# Substitutions in a minibinder against a SpoIIAA-like protein

The target, a SpoIIAA-like protein from Thalassobaculum: MSPEGTAHPASVATGEVPGGRISWEVDYRRLVLIIRLCGGVTDDDLSNGVPEIWHRHPEVLDCATLVDARELTGEGKYGWRGLRDVSSAWKRFAMGRDAGTRVAIVLRDTLLTKLARAVSFDYPGSVFRIFFSVEDAEDWLGMR

The starting minibinder: MPELAEMAEVLEEIAEELRRRGNPLYRDFARFTEWFRPAAERATERGDREAAARLHREYFPHMDRFLPAFRR

Backbone model:
Amino acid sequence: MSPEGTAHPASVATGEVPGGRISWEVDYRRLVLIIRLCGGVTDDDLSNGVPEIWHRHPEVLDCATLVDARELTGEGKYGWRGLRDVSSAWKRFAMGRDAGTRVAIVLRDTLLTKLARAVSFDYPGSVFRIFFSVEDAEDWLGMR
Amino acid sequence: MPELAEMAEVLEEIAEELRRRGNPLYRDFARFTEWFRPAAERATERGDREAAARLHREYFPHMDRFLPAFRR
């Protein structure tokens, strides 16, 4: 899982959750999972889609996570069911091996920052920090 | 583990933001925070782990009732 000194065909893995509202990227060089929430994300997108990324890429336990939610809307009517399903799935997946794991969340809406803080209370091992720019989030995660 | 004081602060910030936006739900957040913060302080002061767990369990269902406000 160390970065390679030459171009690697699988230095980045990418994909989408079915429906295309959530996309993801694992950057093996920087050890970061990037999740992008776009548009009308639903509870099912969260509950069924996000944990599948971890199960298919279990090496993400060694990664920080950047959640880019700048394009997230309320149109899909996501709720605490989806959000808590994700946190519950993370607890089962990580089994405590996530102590000190950093999660950066990038948002534009001040009310959504409060939601993100509330969500963070359901991840006792992780360190959440909220940003208004991807560049600041990347700096905090040590990506540049 | 999250601090109960931080959880109370988040409720207060949400209520104030809802008030600023003229959202009719602000009173419910204010009422819950007025209940939550003293209860959180008592649980912390007394080291009452059962009370702290109950406050944590009540926190998220309360937030869910008002999630539509986060979508506006």

The site offers two aromatic side chains, Trp80 and Phe121, and the hydrophobic Leu111 and Leu115, alongside the charged Arg84, Asp109, Lys114 and Arg117. The binder meets it with helices 1 and 3. Residues numbered above 72 belong to the target, and the rest to the binder unless stated otherwise.

All structures and binding effects here are computed predictions, not laboratory measurements. Each round modifies the best design so far, called the parent, and is compared with it.

## Round 1: M7W and L67F

M7W and L67F leave the predicted stability of the complex about the same. Trp7 rests on the target's Phe121 as methionine did. Phe67 keeps leucine's contacts and adds Leu83, while Tyr59 loses Phe121. The extra bulk brings no net benefit, and the parent stays.

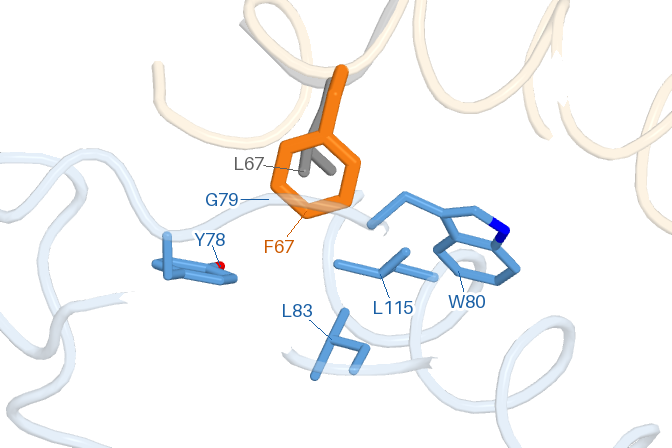
L67F beside target Tyr78, Trp80, Leu83 and Leu115, with the old side chain gray, the new one orange and target residues blue. Here and below, any dashes link polar atoms that lie close in one sampled model; only those that persist from model to model count as bonds in the text.

## Round 2: I14L, H56R and M63L

Together, I14L, H56R and M63L are predicted to stabilize the complex. His56 only grazed the target's Phe121, whereas the longer Arg56 hydrogen-bonds to its backbone. Leu14 trades Leu111 for Leu115, and Leu63 stays against Trp80 but loses a backbone hydrogen bond.

Elsewhere, Val10 reaches Ala118, and Asp64 gains a hydrogen bond to Trp80 and a salt bridge with Arg84. These gains may outweigh the salt bridges lost at Lys114 and Asp109. All three substitutions are kept and share the credit.

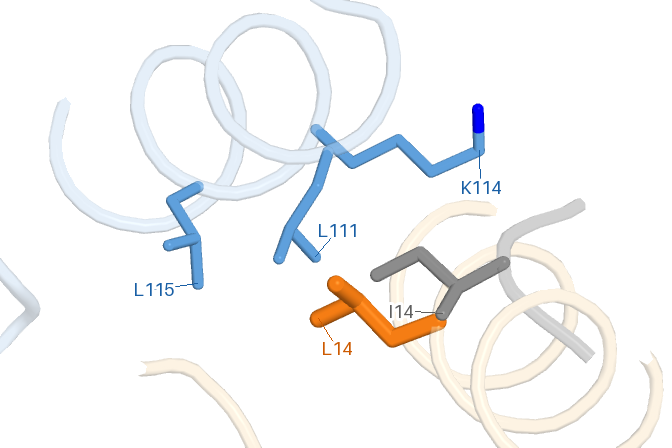
I14L with target Leu111, Lys114 and Leu115.

## Round 3: E3D, R21K and L67F

E3D, R21K and L67F are predicted to destabilize the complex greatly. The shorter Asp3 lets go of the target's Phe121, and Lys21, like arginine, hardly reaches Leu111. Phe67 spreads onto Tyr78, Gly79 and Leu83, while nearby Asp64 loses its Arg84 salt bridge. Losses on either helix could be responsible, and the parent is retained.

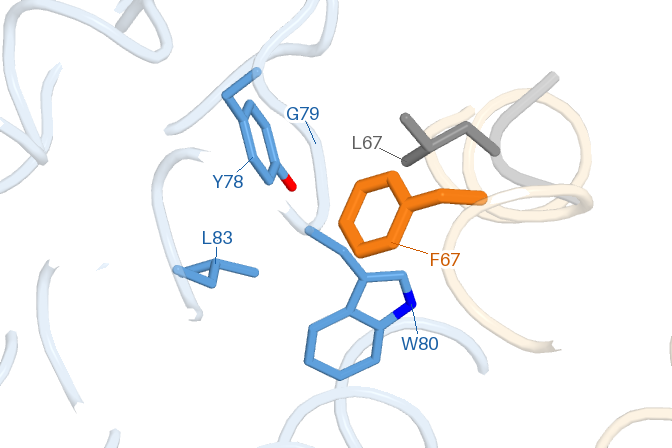
L67F near target Tyr78, Gly79, Trp80 and Leu83, with the old binder superposed on the new pose.

## Round 4: N23A and R71E

The pair N23A and R71E is predicted to stabilize the complex and is carried forward. The contacts do not explain why. Loop position 23 has no lasting contact either way, and Glu71 in helix 3 replaces a salt bridge to the target's Asp43 with a normally unfavorable pairing of like charges.

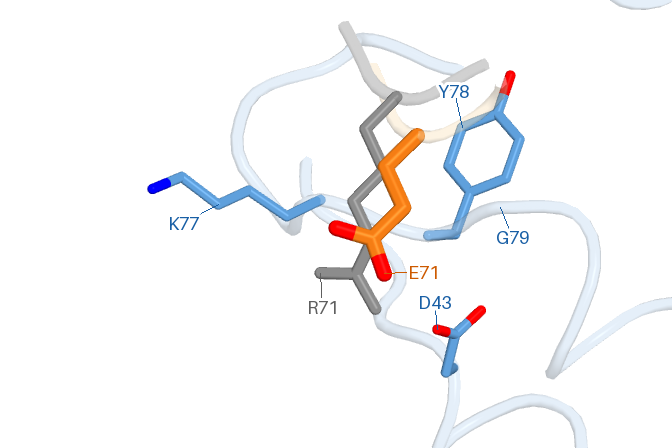
R71E with target Asp43, Lys77, Tyr78 and Gly79.

## Round 5: M7Y, L14Q and R21Y

With M7Y, L14Q and R21Y, the prediction is a strongly destabilized complex. The binder adopts a different pose: position 7 leaves the target's Phe121 for Phe131, Phe132 and Asp136, Gln14 loses Lys114, and Tyr21 has no steady partner. A polar glutamine may disrupt the hydrophobic face of helix 1, though its effect is not isolated. None is kept.

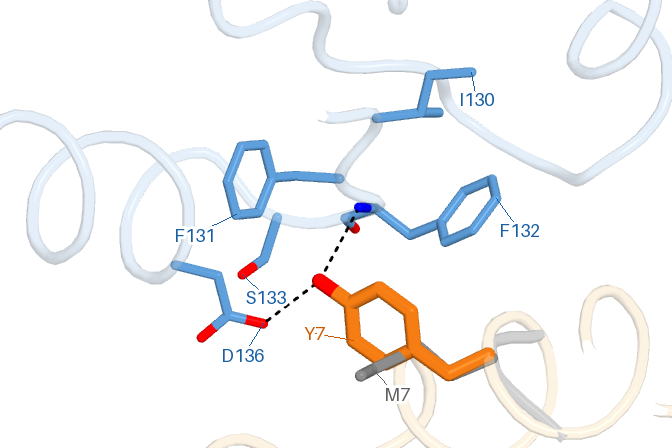
M7Y near target Phe131, Phe132 and Asp136, with the old binder superposed on the new pose.

## Round 6: E3L, E6F and E9D

E3L, E6F and E9D are predicted to destabilize the complex severely, so the parent stands. In the parent, Glu3 and Glu6 lie against the target's Phe121, and Glu9 pairs with Arg117. The variant cannot be placed reliably, leaving no new contacts to interpret.

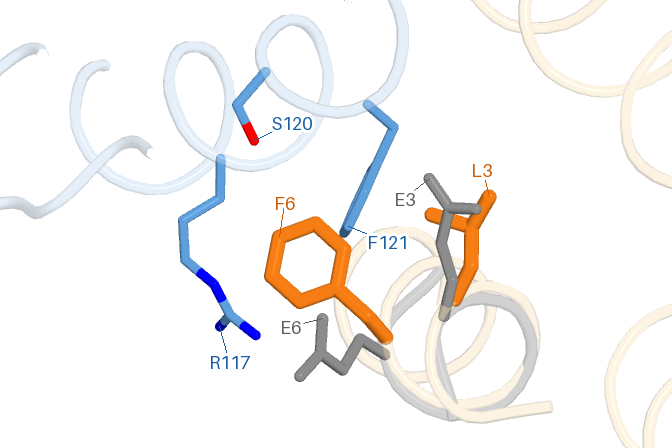
E6F and E3L near target Arg117, Ser120 and Phe121, with the variant superposed on the parent's pose.

## Round 7: F70Y and R72Q

Predicted stability is essentially unchanged by F70Y and R72Q, and neither is kept. Tyr70 contacts the target's Leu111 as phenylalanine did, suggesting that the added hydroxyl is tolerated. The terminal Gln72 gives up only a glancing contact with Lys77.

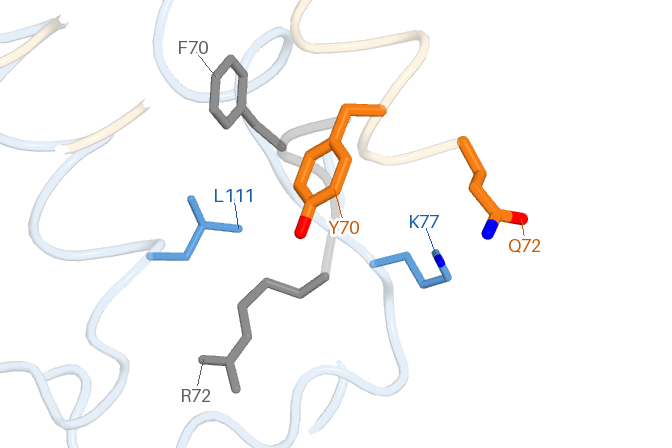
F70Y and R72Q near target Lys77 and Leu111, with the old binder superposed on the new pose.

## Round 8: R20G, L67P and F70Q

A large destabilization is predicted for R20G, L67P and F70Q, which are discarded. Position 20 stays off the interface, but Pro67 loses the target's Trp80 and Gln70 loses Leu111. The pose shifts, parting Glu9 and Glu13 from Arg117. Proline and glycine both tend to weaken helices, which may compound the loss of hydrophobic packing.

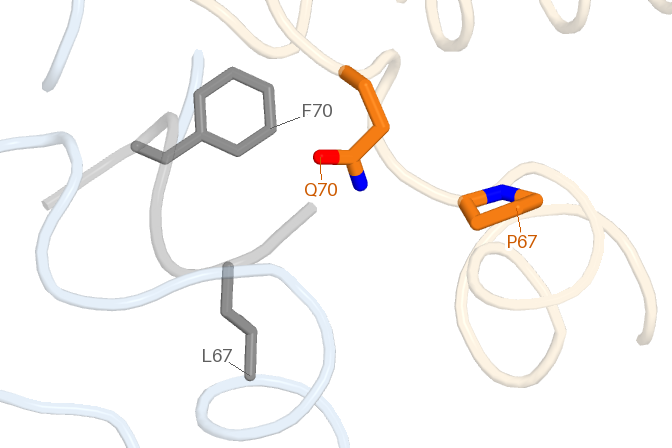
L67P and F70Q, with the old binder superposed on the new pose and no target residue near enough to draw.

## Round 9: R21F and R72V

R21F and R72V are predicted to be roughly neutral. Phe21 drops arginine's marginal contact with the target's Leu111, Val72 finds Tyr78, and Glu17 gains a salt bridge with Lys114. Despite the new contacts, the variant does not displace the parent.

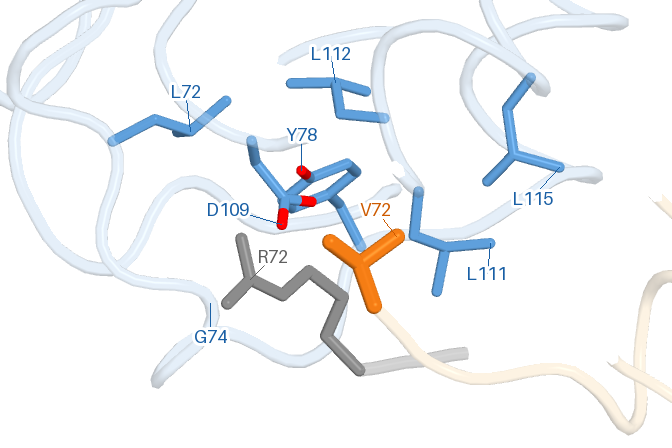
R72V with target residues including Tyr78, Leu111 and Leu115.

## Round 10: R21Y and R72H

R21Y and R72H make little difference to predicted stability, and the parent remains. Neither ring engages the target steadily, but the arginines they replace only brushed Leu111 and Lys77, so there was probably little to lose.

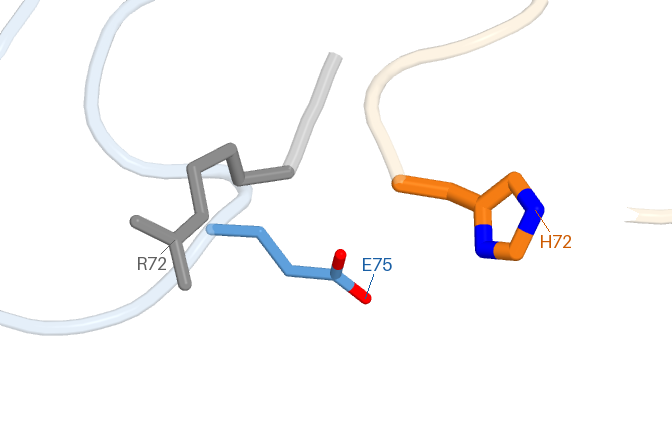
R72H near target Glu75, with the old binder superposed on the new pose.

## Round 11: R27D and P61R

R27D and P61R are predicted to stabilize the complex, giving a new parent. Neither position holds a target contact before or after. Elsewhere, Arg21 regains its salt bridge with the target's Asp109, Glu17 meets Lys114, and Tyr59 hydrogen-bonds to the Ala118 backbone. The effect appears indirect: removing a proline may regularize helix 3, although the charge reversal in helix 2 could also contribute.

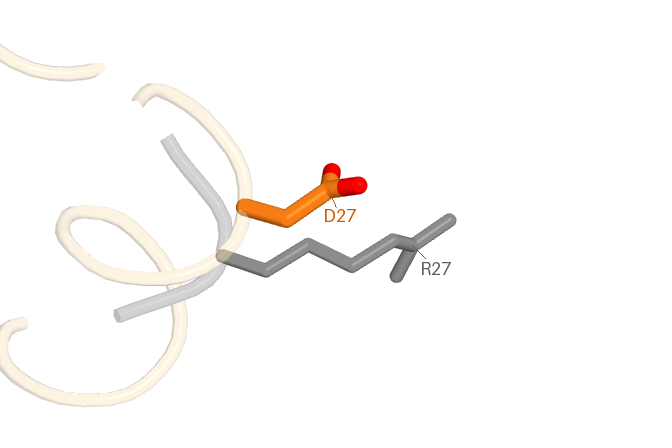
R27D, with no target residue near enough to draw.

## Round 12: E3R, E17D and P68G

After E3R, E17D and P68G, the complex is predicted to be about as stable as before. Arg3 still lies on the target's Phe121, and Gly68 loses only a faint touch on Trp80. Asp17 exchanges Thr110 and Leu111 for a Lys114 salt bridge, while Arg21 loses Asp109. These changes may offset one another, and the parent is unchanged.

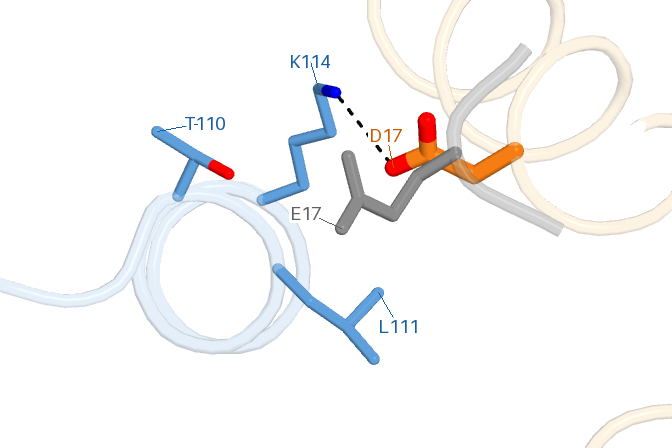
E17D with target Thr110, Leu111 and Lys114.

## Round 13: L14Y and Y59M

L14Y and Y59M are predicted to destabilize the complex sharply and are dropped. The parent's Leu14 contacts the target's Lys114, and Tyr59 sits against Ala118 and Phe121. No dependable pose emerges for the variant, so crowding at 14 and loss of the ring at 59 are only possible causes.

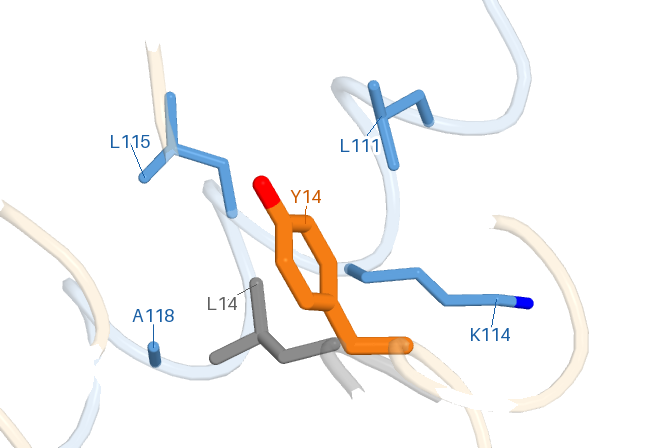
L14Y with target Leu111, Lys114, Leu115 and Ala118.

## Round 14: M7F, V10Q and R72W

Combining M7F, V10Q and R72W is predicted to destabilize the complex greatly. Phe7 keeps the target's Phe121 and Trp72 gains Leu111 and Leu115, but Gln10 loses Ala118, and Arg56 loses its hydrogen bond to Phe121. Glutamine may be too long and polar for valine's central place, though the other substitutions could matter too. The parent is retained.

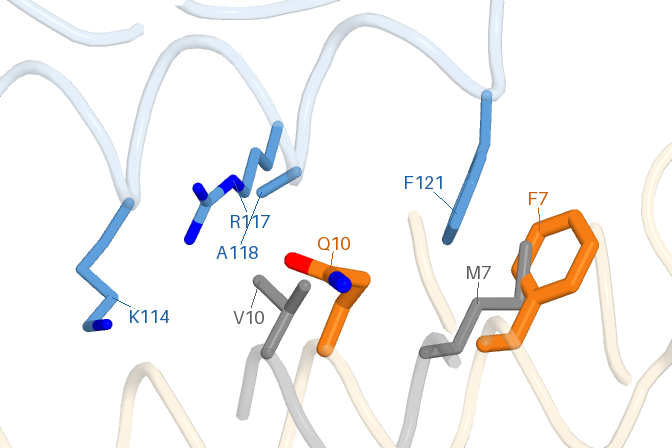
V10Q and M7F with target Lys114, Arg117, Ala118 and Phe121.

## Round 15: E6R, Y59F and L67M

E6R, Y59F and L67M are predicted to stabilize the complex, and all pass into the parent. Arg6 preserves contact with the target's Phe121. Phe59 loses tyrosine's hydrogen bond yet still covers Ala118 and Phe121, suggesting that the ring matters more than the hydroxyl. Flexible Met67 holds Trp80 and reaches Leu115, which Leu14 also regains. Better burial of that hydrophobic patch may explain the joint gain.

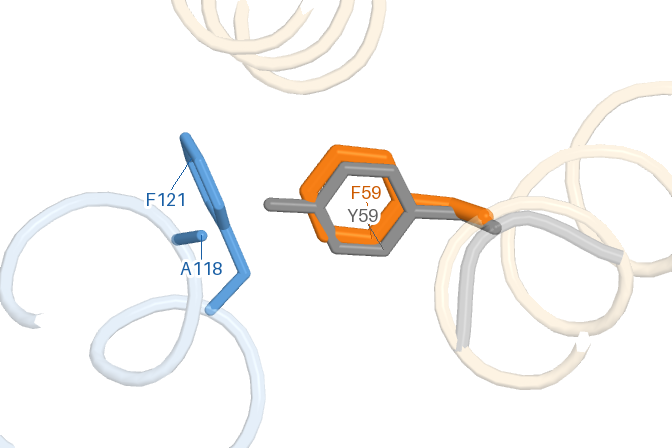
Y59F with target Ala118 and Phe121.

## Round 16: E17D, E34R and R56H

The set E17D, E34R and R56H is predicted to destabilize the complex and is not kept. Asp17 leaves the target's Thr110 and Leu111 for Lys114, position 34 stays off the interface, and His56 retains the hydrogen bond to Phe121. Val10, Leu14 and Arg21 each lose a packing contact, so helix 1 may sit less snugly. E17D also appeared in a neutral round and cannot simply take the blame.

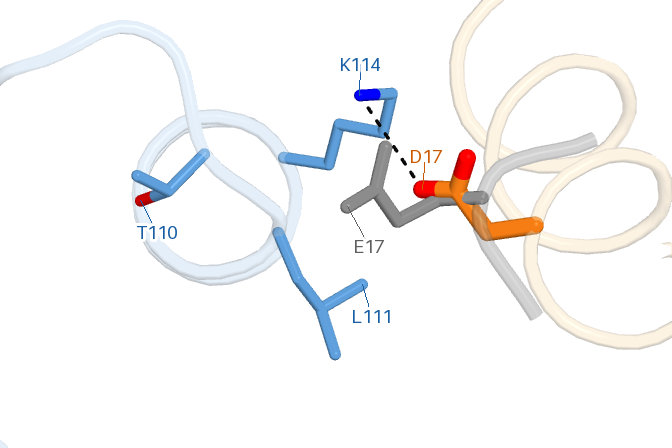
E17D beside target Thr110, Leu111 and Lys114.

## What this target wants from a binder

The best design comes from round 15 and is predicted to form a far more stable complex than the starting binder. It carries E6R, I14L, N23A, R27D, H56R, Y59F, P61R, M63L, L67M and R71E.

Its sequence: MPELARMAEVLEELAEELRRRGAPLYDDFARFTEWFRPAAERATERGDREAAARLRREFFRHLDRFMPAFER

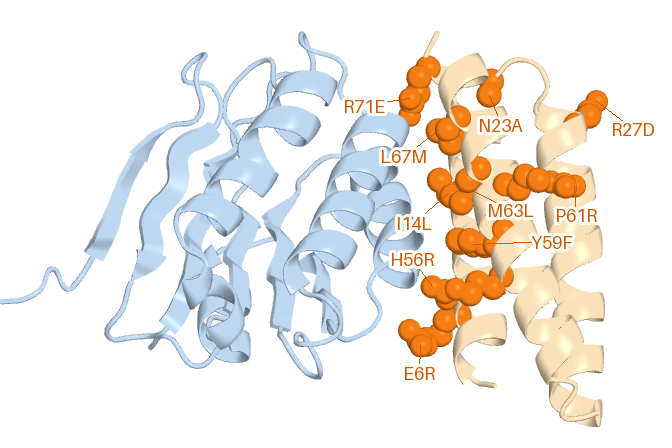
The final complex, with the target pale blue, the binder pale orange and side chains that differ from the start as orange spheres.

The predictions favor a hydrophobic center. Compact Val10, Met7 and aromatic rings at 59 and 60 surround the target's Phe121. Phe60, Leu63 and Met67 cover Trp80, while Leu14 and Met67 share Leu115.

Around this center, they favor complementary polar groups: binder Glu13 with target Arg117, Glu17 with Thr110, Arg21 with Asp109, Asp64 with Trp80 and Arg84, and Arg56 with the Phe121 backbone. Positions 13, 60 and 64 are never varied, so their roles rest on modelled contacts alone.

The predictions disfavor variants with glutamine at 10, glutamine or tyrosine at 14, methionine at 59, or proline at 67, as well as the combination of Leu3, Phe6 and Asp9. Aromatic residues at 7 or 67 appear in no improved design. Because every round combines substitutions, these preferences for individual positions remain inferences.